Engineer: A loop glutamine, met by several binder side chains, stands out in this site on a bacterial DUF6883 domain-containing protein.

The target is: MQLPNYAQAYIQRNKLTGYLLSETHPIGKAKAKFFRNLKFDDTNLDILEQALLKLAQTQSIHETIETVHGIKYIIIGPIETPSSKTVTIFTVWIVDTGEDAPRFITARPYNNG

The starting nanobody is: QVQLQESGGGLVQAGGSLRLSCAASGSISNIFGMGWYRQAPGKEREFVAAINIFGITQYRDSVKGRFTISRDNAKNTVYLQMNSLKPEDTAVYYCAARDYERRPSDAYWGQGTQVTVSS

Computed backbone of the complex, before any changes:
């Protein structure tokens, strides 16, 4: 099962700069260290965006979580990075109640042992 | 504000082809995806095809393999190549554009272009 409406999935710009790559965000700064070590930064945001959207297109849904705000989808899989490494990440997407396009929530390293 | 100009509709015999175009103009810097929807008389509007700024595409199952969506980033124009047309493809086709600063349900819409497929 693929993410519904994956070609319309989107990432708010401040999720990239103000959260995933923010070295000062209280929750996101550990994620920023991870992504910046892979050579993602503010000068190549489109590469990070494309990697996340490609993941959402190509990988099956790992888990579906119904909430009062919408349906969350967990998608886990590999991304190519500017460091030439391929890493596996855990991503969360939501289709908000009353909407049809998935919105990116977060990403983190996937620790599968 | 975003304006969408559709073109390319018309009358065609079953088995024929048409190519629809949708040019976006105005404040287009935040548009992350564009697509086509269609509505036949007495039916609900339905999804046909979408493409995002990175070229990721998705199709309604009933048109997959017959229709191809593409994007010319320099012209901010999307195209829908419609091959092997069937009478059930008859509808008004609407272009839609989505802005990542607006809710998906608050998309920009064109005025529509009629496609009529005769048997």

Analyst: That is target Gln8, which hydrogen-bonds to binder Tyr37 and Arg98. Numbering runs sequentially along each chain, without an antibody scheme. All structures and binding outcomes here are computed, and none has been measured.

Engineer: What happens with binder glutamine 58 to phenylalanine, in CDR2?

Analyst: It is a large predicted loss. Gln58 rests against target Asn5 and Tyr6 and hydrogen-bonds to the backbone of Tyr6 and Ala7. Phenylalanine's ring cannot make those bonds, which may be why the variant has no reliable pose.

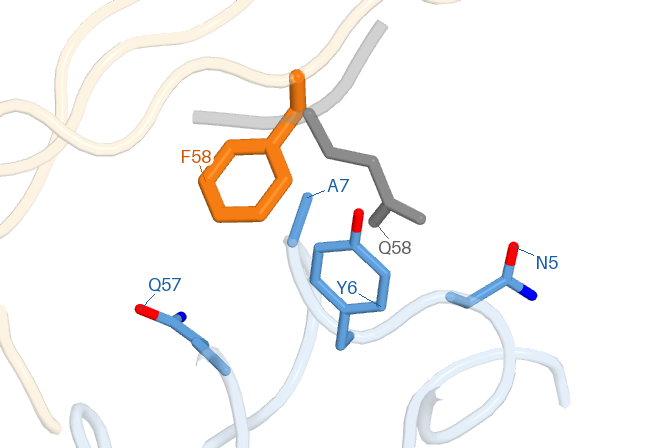
Glutamine 58 to phenylalanine, with the old side chain gray, the new one orange, and target Asn5, Tyr6 and Ala7 blue. These views use one predicted model apiece and draw its polar contacts as dashes; a bond that most other predictions lack is treated as absent in the text.

Engineer: And arginine 98 to lysine, in CDR3?

Analyst: This is computed to be favorable and becomes the current lead. Lysine keeps the hydrogen bond to target Gln8 and the salt bridge to target Asp100, while binder Tyr100 gains a hydrogen bond to target Glu49. The slimmer cation may let CDR3 settle better.

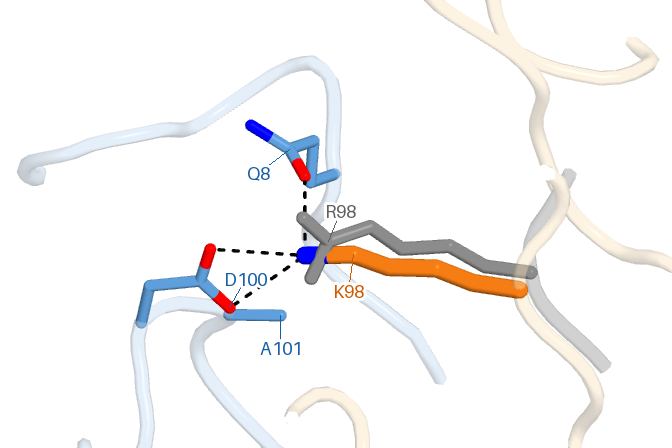
Arginine 98 to lysine, beside target Gln8 and Asp100.

Engineer: What about serine 105 to arginine, also in CDR3?

Analyst: It is predicted to bind far more weakly. Serine hydrogen-bonds to target Glu99 through both backbone and side chain. Arginine leaves the pose uncertain despite its complementary charge, perhaps because it is too long.

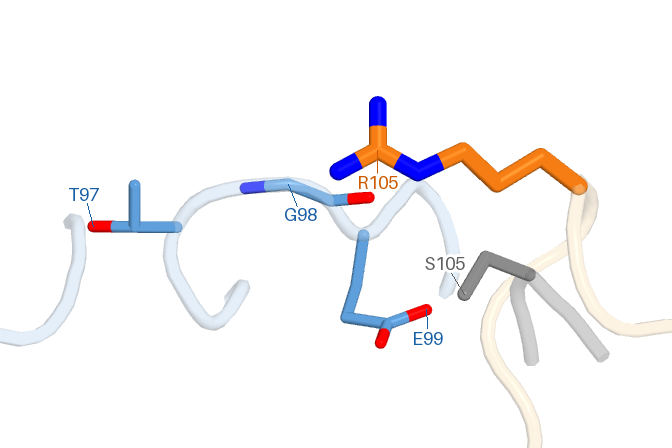
Serine 105 to arginine, overlaid on the earlier pose near target Gly98 and Glu99.

Engineer: Isoleucine 56 to tryptophan, in CDR2?

Analyst: That is far inferior by the score. Isoleucine nestles among target Tyr6, Ala7, Leu53 and Gln57, between loop and helix. Tryptophan probably overfills that space, and no dependable complex emerges.

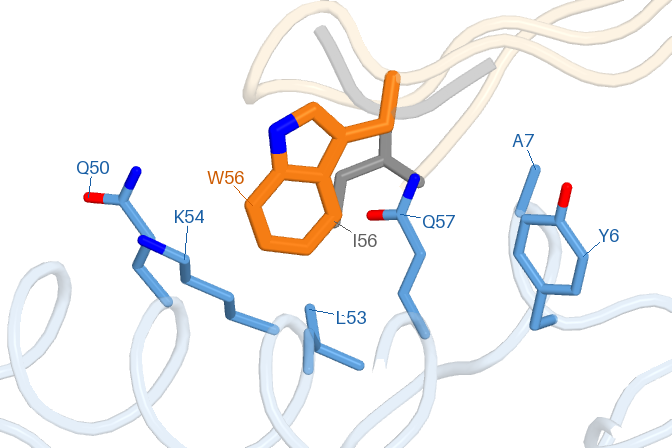
Isoleucine 56 to tryptophan, among target Tyr6, Ala7, Leu53 and Gln57.

Engineer: How about phenylalanine 32 to proline in CDR1, with asparagine 52 to glutamine and isoleucine 56 to leucine in CDR2?

Analyst: Together they give a large predicted loss, with no trustworthy pose. Proline removes a ring lying against target Gln8 and Tyr10, while the other substitutions reshape side chains near target Ala7 and Leu53. Their effects cannot be separated.

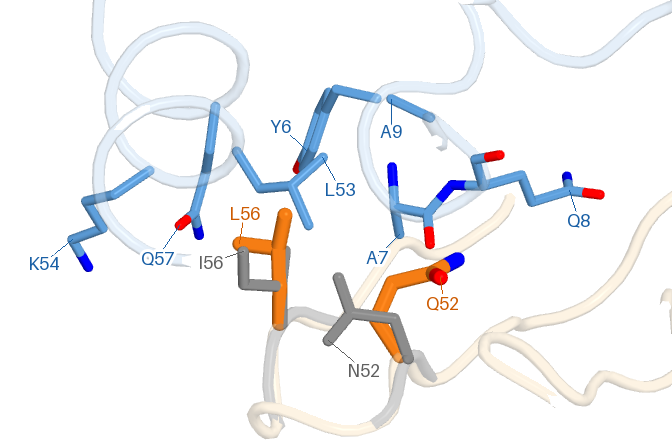
Isoleucine 56 to leucine and asparagine 52 to glutamine, overlaid on the earlier pose near target Ala7 and Leu53.

Engineer: Phenylalanine 54 to tyrosine, in CDR2?

Analyst: This variant is predicted to bind more tightly and becomes the current lead. The ring still lies along target Glu49, Gln50 and Leu53, and its new hydroxyl hydrogen-bonds to Glu49. That plausibly outweighs binder Tyr100 losing contact with target Arg13.

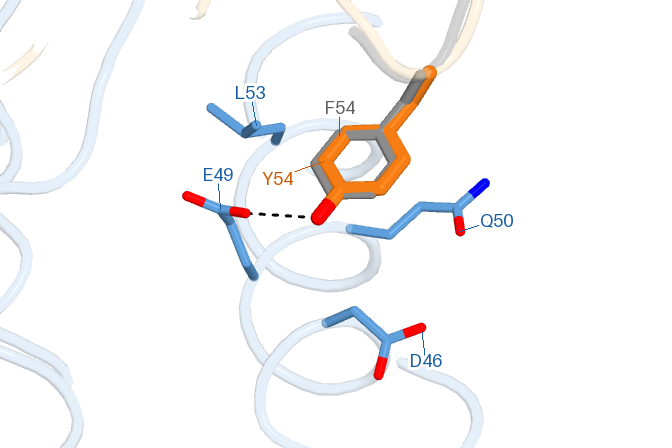
Phenylalanine 54 to tyrosine, beside target Glu49, Gln50 and Leu53.

Engineer: What does proline 104 to histidine do in CDR3?

Analyst: It is computed to be strongly unfavorable. Proline fits against target Tyr10, Glu99 and Ala101, whereas histidine offers only a backbone hydrogen bond to Glu99. The compact ring's fit seems to matter more.

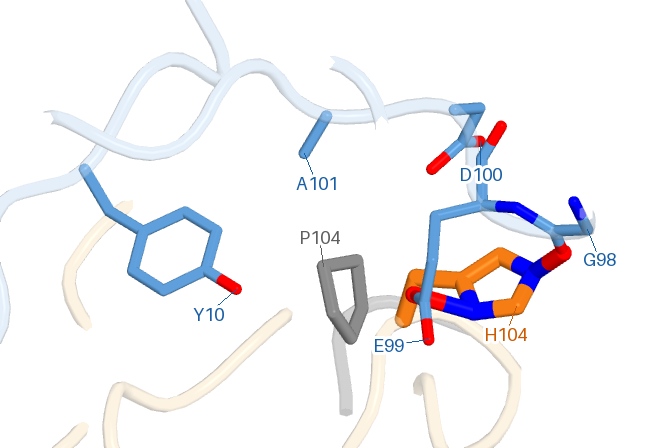
Proline 104 to histidine, near target Tyr10, Glu99 and Ala101.

Engineer: And tyrosine 100 to asparagine, in the same loop?

Analyst: That is inferior by the score. Tyrosine contacts target Ile11 and hydrogen-bonds to target Glu49, while asparagine only grazes them, probably for lack of reach. Binder Phe32 also trades target Gln8 for Leu53, and a new bond from binder Glu101 to the target Arg13 backbone does not make up the difference.

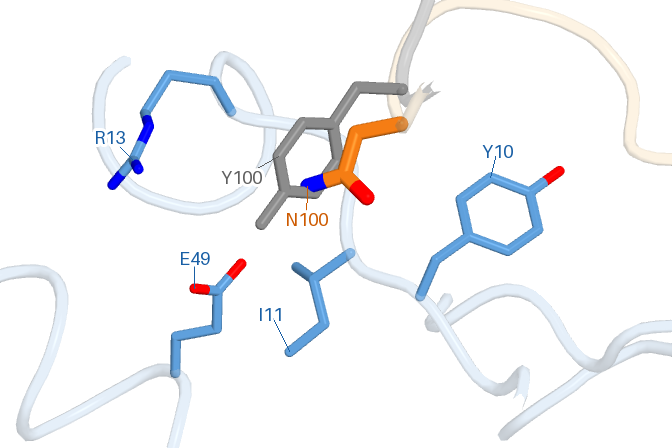
Tyrosine 100 to asparagine, near target Ile11, Arg13 and Glu49.

Engineer: Glutamine 58 to lysine?

Analyst: Predicted binding is much weaker, and the pose is unresolved. Lysine can donate hydrogen bonds but, unlike glutamine, cannot accept them, which may suit the target backbone at Tyr6 and Ala7 poorly.

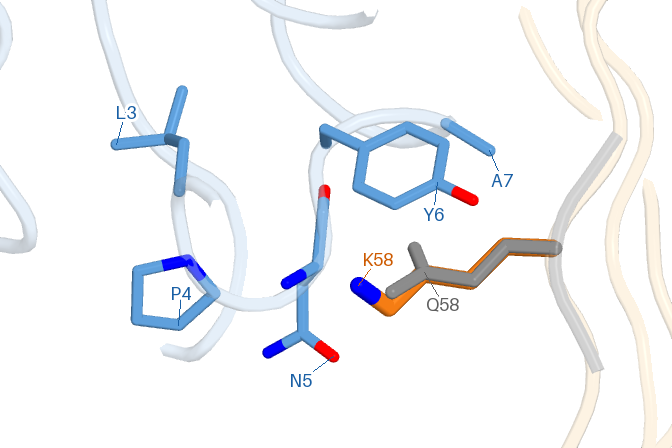
Glutamine 58 to lysine, overlaid on the earlier pose near target Asn5, Tyr6 and Ala7.

Engineer: What of phenylalanine 32 to tryptophan, alanine 50 to asparagine and asparagine 52 to tyrosine?

Analyst: The combination is far inferior by the score and cannot be placed reliably. Binder Phe32 and Ala50 both touch target Gln8, and all three side chains grow. Crowding is plausible, though no single substitution can be blamed.

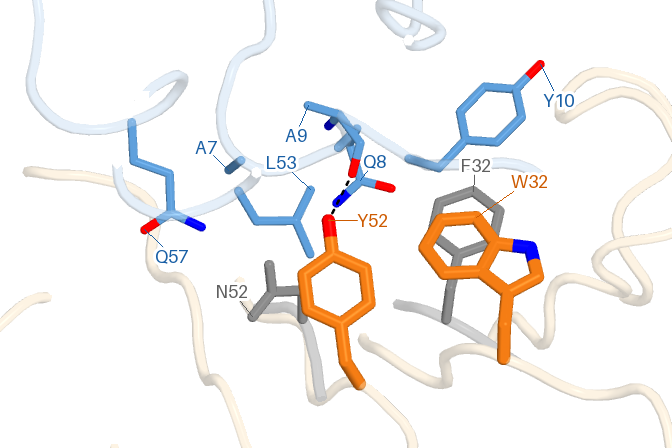
Phenylalanine 32 to tryptophan and asparagine 52 to tyrosine, near target Gln8, Tyr10 and Leu53.

Engineer: And phenylalanine 32 to tyrosine and glycine 33 to alanine in CDR1, with alanine 107 to proline in CDR3?

Analyst: That is a predicted gain, and all three enter the current lead. Tyr32 keeps target Tyr10 but leaves target Gln8, which Ala33's new methyl now meets. Binder Lys98 switches from hydrogen bonding to packing with Gln8, the binder Thr57 backbone bonds to target Tyr6, and binder Tyr100 regains target Arg13. Pro107 has no lasting contact, and the credit belongs to the set.

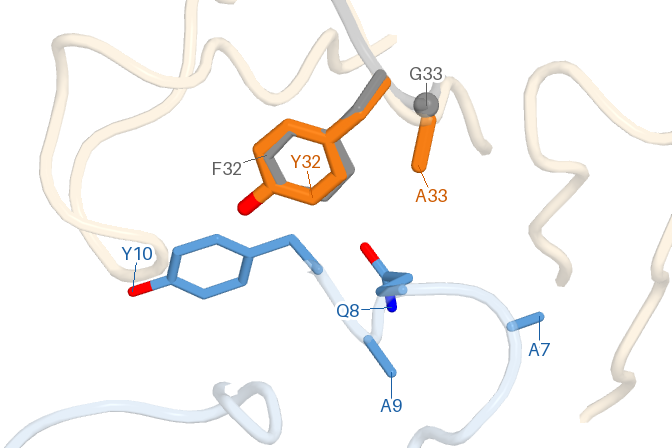
Phenylalanine 32 to tyrosine and glycine 33 to alanine, beside target Gln8 and Tyr10.

Engineer: How do tyrosine 32 to phenylalanine, threonine 57 to isoleucine and serine 105 to leucine fare together?

Analyst: They are about level by the score, so the current lead stays. Phe32 touches target Gln8 and Tyr10, and the backbone bonds from 57 to target Tyr6 and from 105 to target Glu99 survive. Leucine loses serine's hydroxyl bond but lies against target Glu99 and Asp100, possibly compensating.

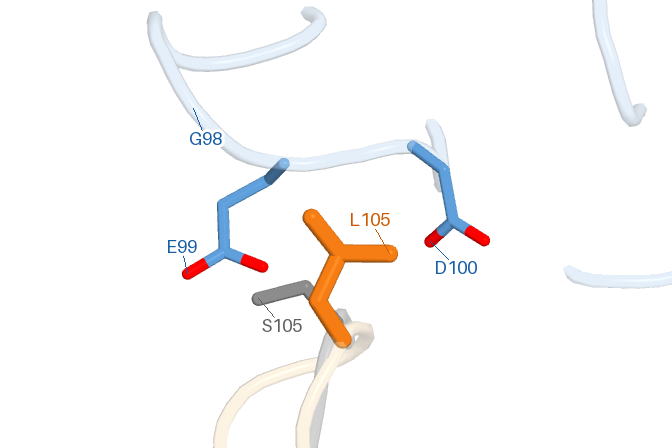
Serine 105 to leucine, beside target Glu99 and Asp100.

Engineer: Isoleucine 53 to arginine, in CDR2?

Analyst: Predicted binding is essentially unchanged, and the substitution is not kept. Isoleucine only brushes target Glu49. Arginine forms salt bridges with target Asp46 and Glu49, and binder Tyr54 gains a bond to Asp46. Repulsion from nearby target Arg13 may cancel the benefit.

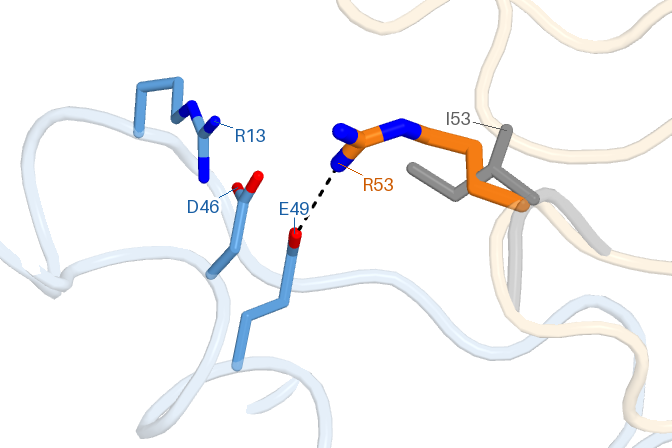
Isoleucine 53 to arginine, near target Arg13, Asp46 and Glu49.

Engineer: Glutamine 58 to glutamate?

Analyst: It is computed to be roughly neutral, so glutamine stays. Glutamate keeps the same contacts with target Asn5, Tyr6 and Ala7. Its similar shape and ability to accept hydrogen bonds may supply what phenylalanine and lysine lack.

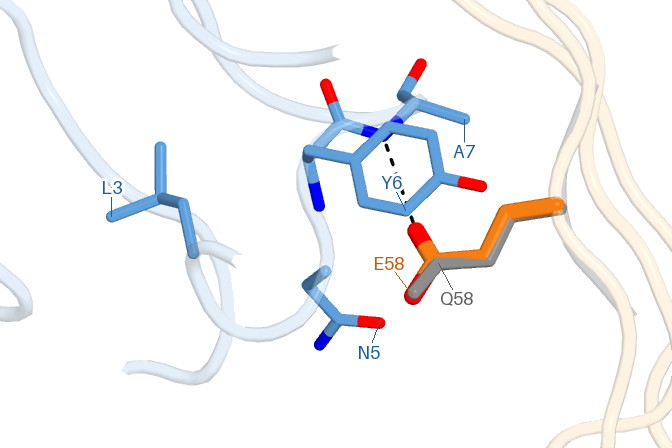
Glutamine 58 to glutamate, beside target Asn5, Tyr6 and Ala7.

Engineer: What about tyrosine 32 to alanine?

Analyst: A large predicted loss follows. Alanine no longer reaches target Tyr10, and binder Tyr100 loses target Arg13 and Glu49, although binder Lys98 regains its bond to target Gln8. The ring may also help position CDR3.

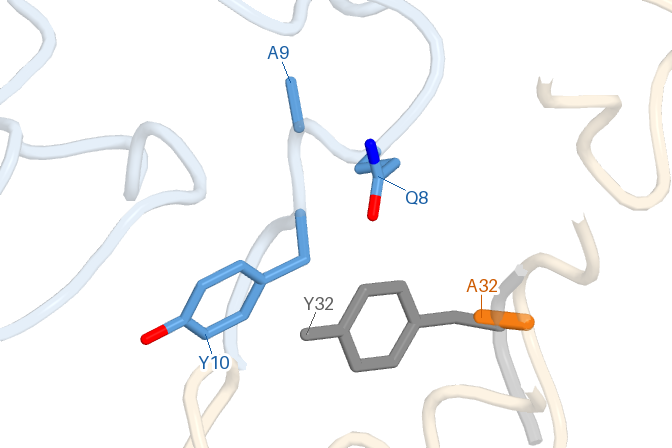
Tyrosine 32 to alanine, near target Gln8 and Tyr10.

Engineer: Serine 105 to tryptophan?

Analyst: This is computed to be highly unfavorable. Tryptophan touches target Glu99 but loses serine's hydrogen bonds, and binder Arg103 loses its salt bridge to that glutamate. Given the arginine and leucine variants, moderate bulk seems tolerable provided the backbone bond survives.

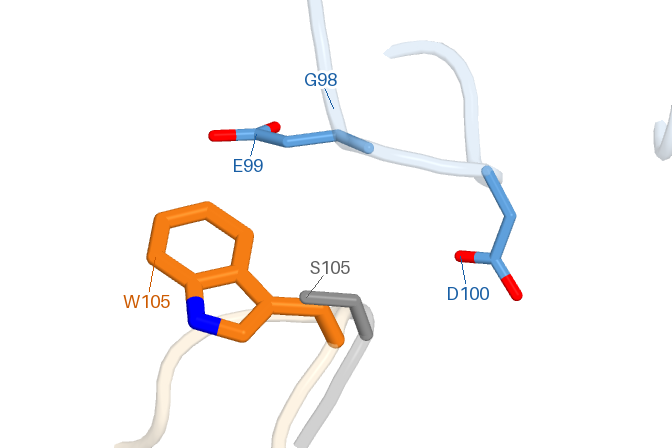
Serine 105 to tryptophan, beside target Glu99 and Asp100.

Engineer: Tyrosine 32 to methionine?

Analyst: It is predicted to bind more weakly. Methionine still reaches target Tyr10 and binder Lys98 bonds to target Gln8 again, but binder Tyr54 loses its packing against target Asp46. A flexible chain apparently replaces the ring in part, costing less than alanine.

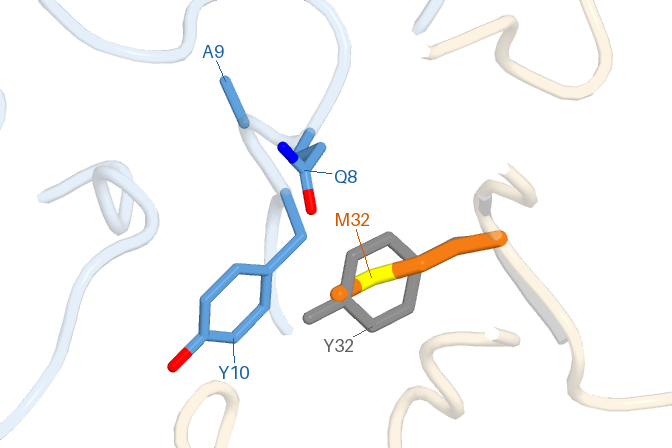
Tyrosine 32 to methionine, near target Gln8 and Tyr10.

Engineer: And isoleucine 56 to leucine, threonine 57 to arginine and lysine 98 to glutamine?

Analyst: That variant is far inferior by the score. Leu56 keeps target Leu53 and Gln57 but loses Tyr6 and Ala7, and Arg57 lacks the backbone bond to target Tyr6. Gln98 hydrogen-bonds to target Gln8 but, being uncharged, forfeits the salt bridge to target Asp100. Any of these could contribute.

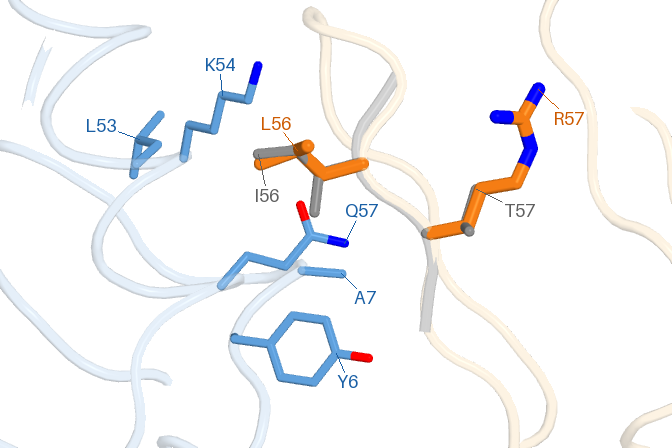
Isoleucine 56 to leucine and threonine 57 to arginine, near target Tyr6, Ala7 and Leu53.

Engineer: Which design ranks highest overall?

Analyst: The one carrying Tyr32, Ala33, Tyr54, Lys98 and Pro107. It is far superior to the start by the score, with a confidently predicted interface.

Its sequence is: QVQLQESGGGLVQAGGSLRLSCAASGSISNIYAMGWYRQAPGKEREFVAAINIYGITQYRDSVKGRFTISRDNAKNTVYLQMNSLKPEDTAVYYCAAKDYERRPSDPYWGQGTQVTVSS

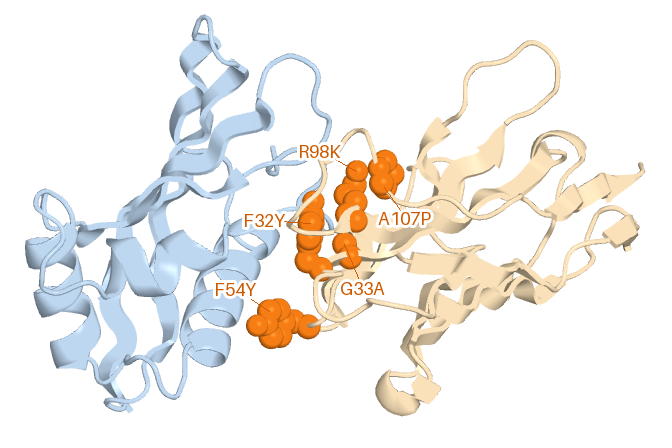
The whole complex, with the target pale blue, the binder pale orange and side chains that differ from the start as orange spheres.

Engineer: So what does this target want from a binder?

Analyst: Around target Gln8, the predictions favor a binder with small side chains at 33 and 50 and a hydrogen bond from Tyr37, though no variant isolates these. They prefer lysine at 98, paired with target Asp100, and an aromatic ring at 32 and proline at 104 against target Tyr10. Tyrosines at 54 and 100 suit target Glu49. Near target Tyr6 and Ala7, they favor isoleucine at 56 and glutamine or glutamate at 58, while 105 should keep its backbone bond to target Glu99.

They disfavor tryptophan at 56, arginine or tryptophan at 105, phenylalanine or lysine at 58, histidine at 104, and losing the rings at 32 or 100. Extra salt bridges from 53, close to target Arg13, bring no predicted gain.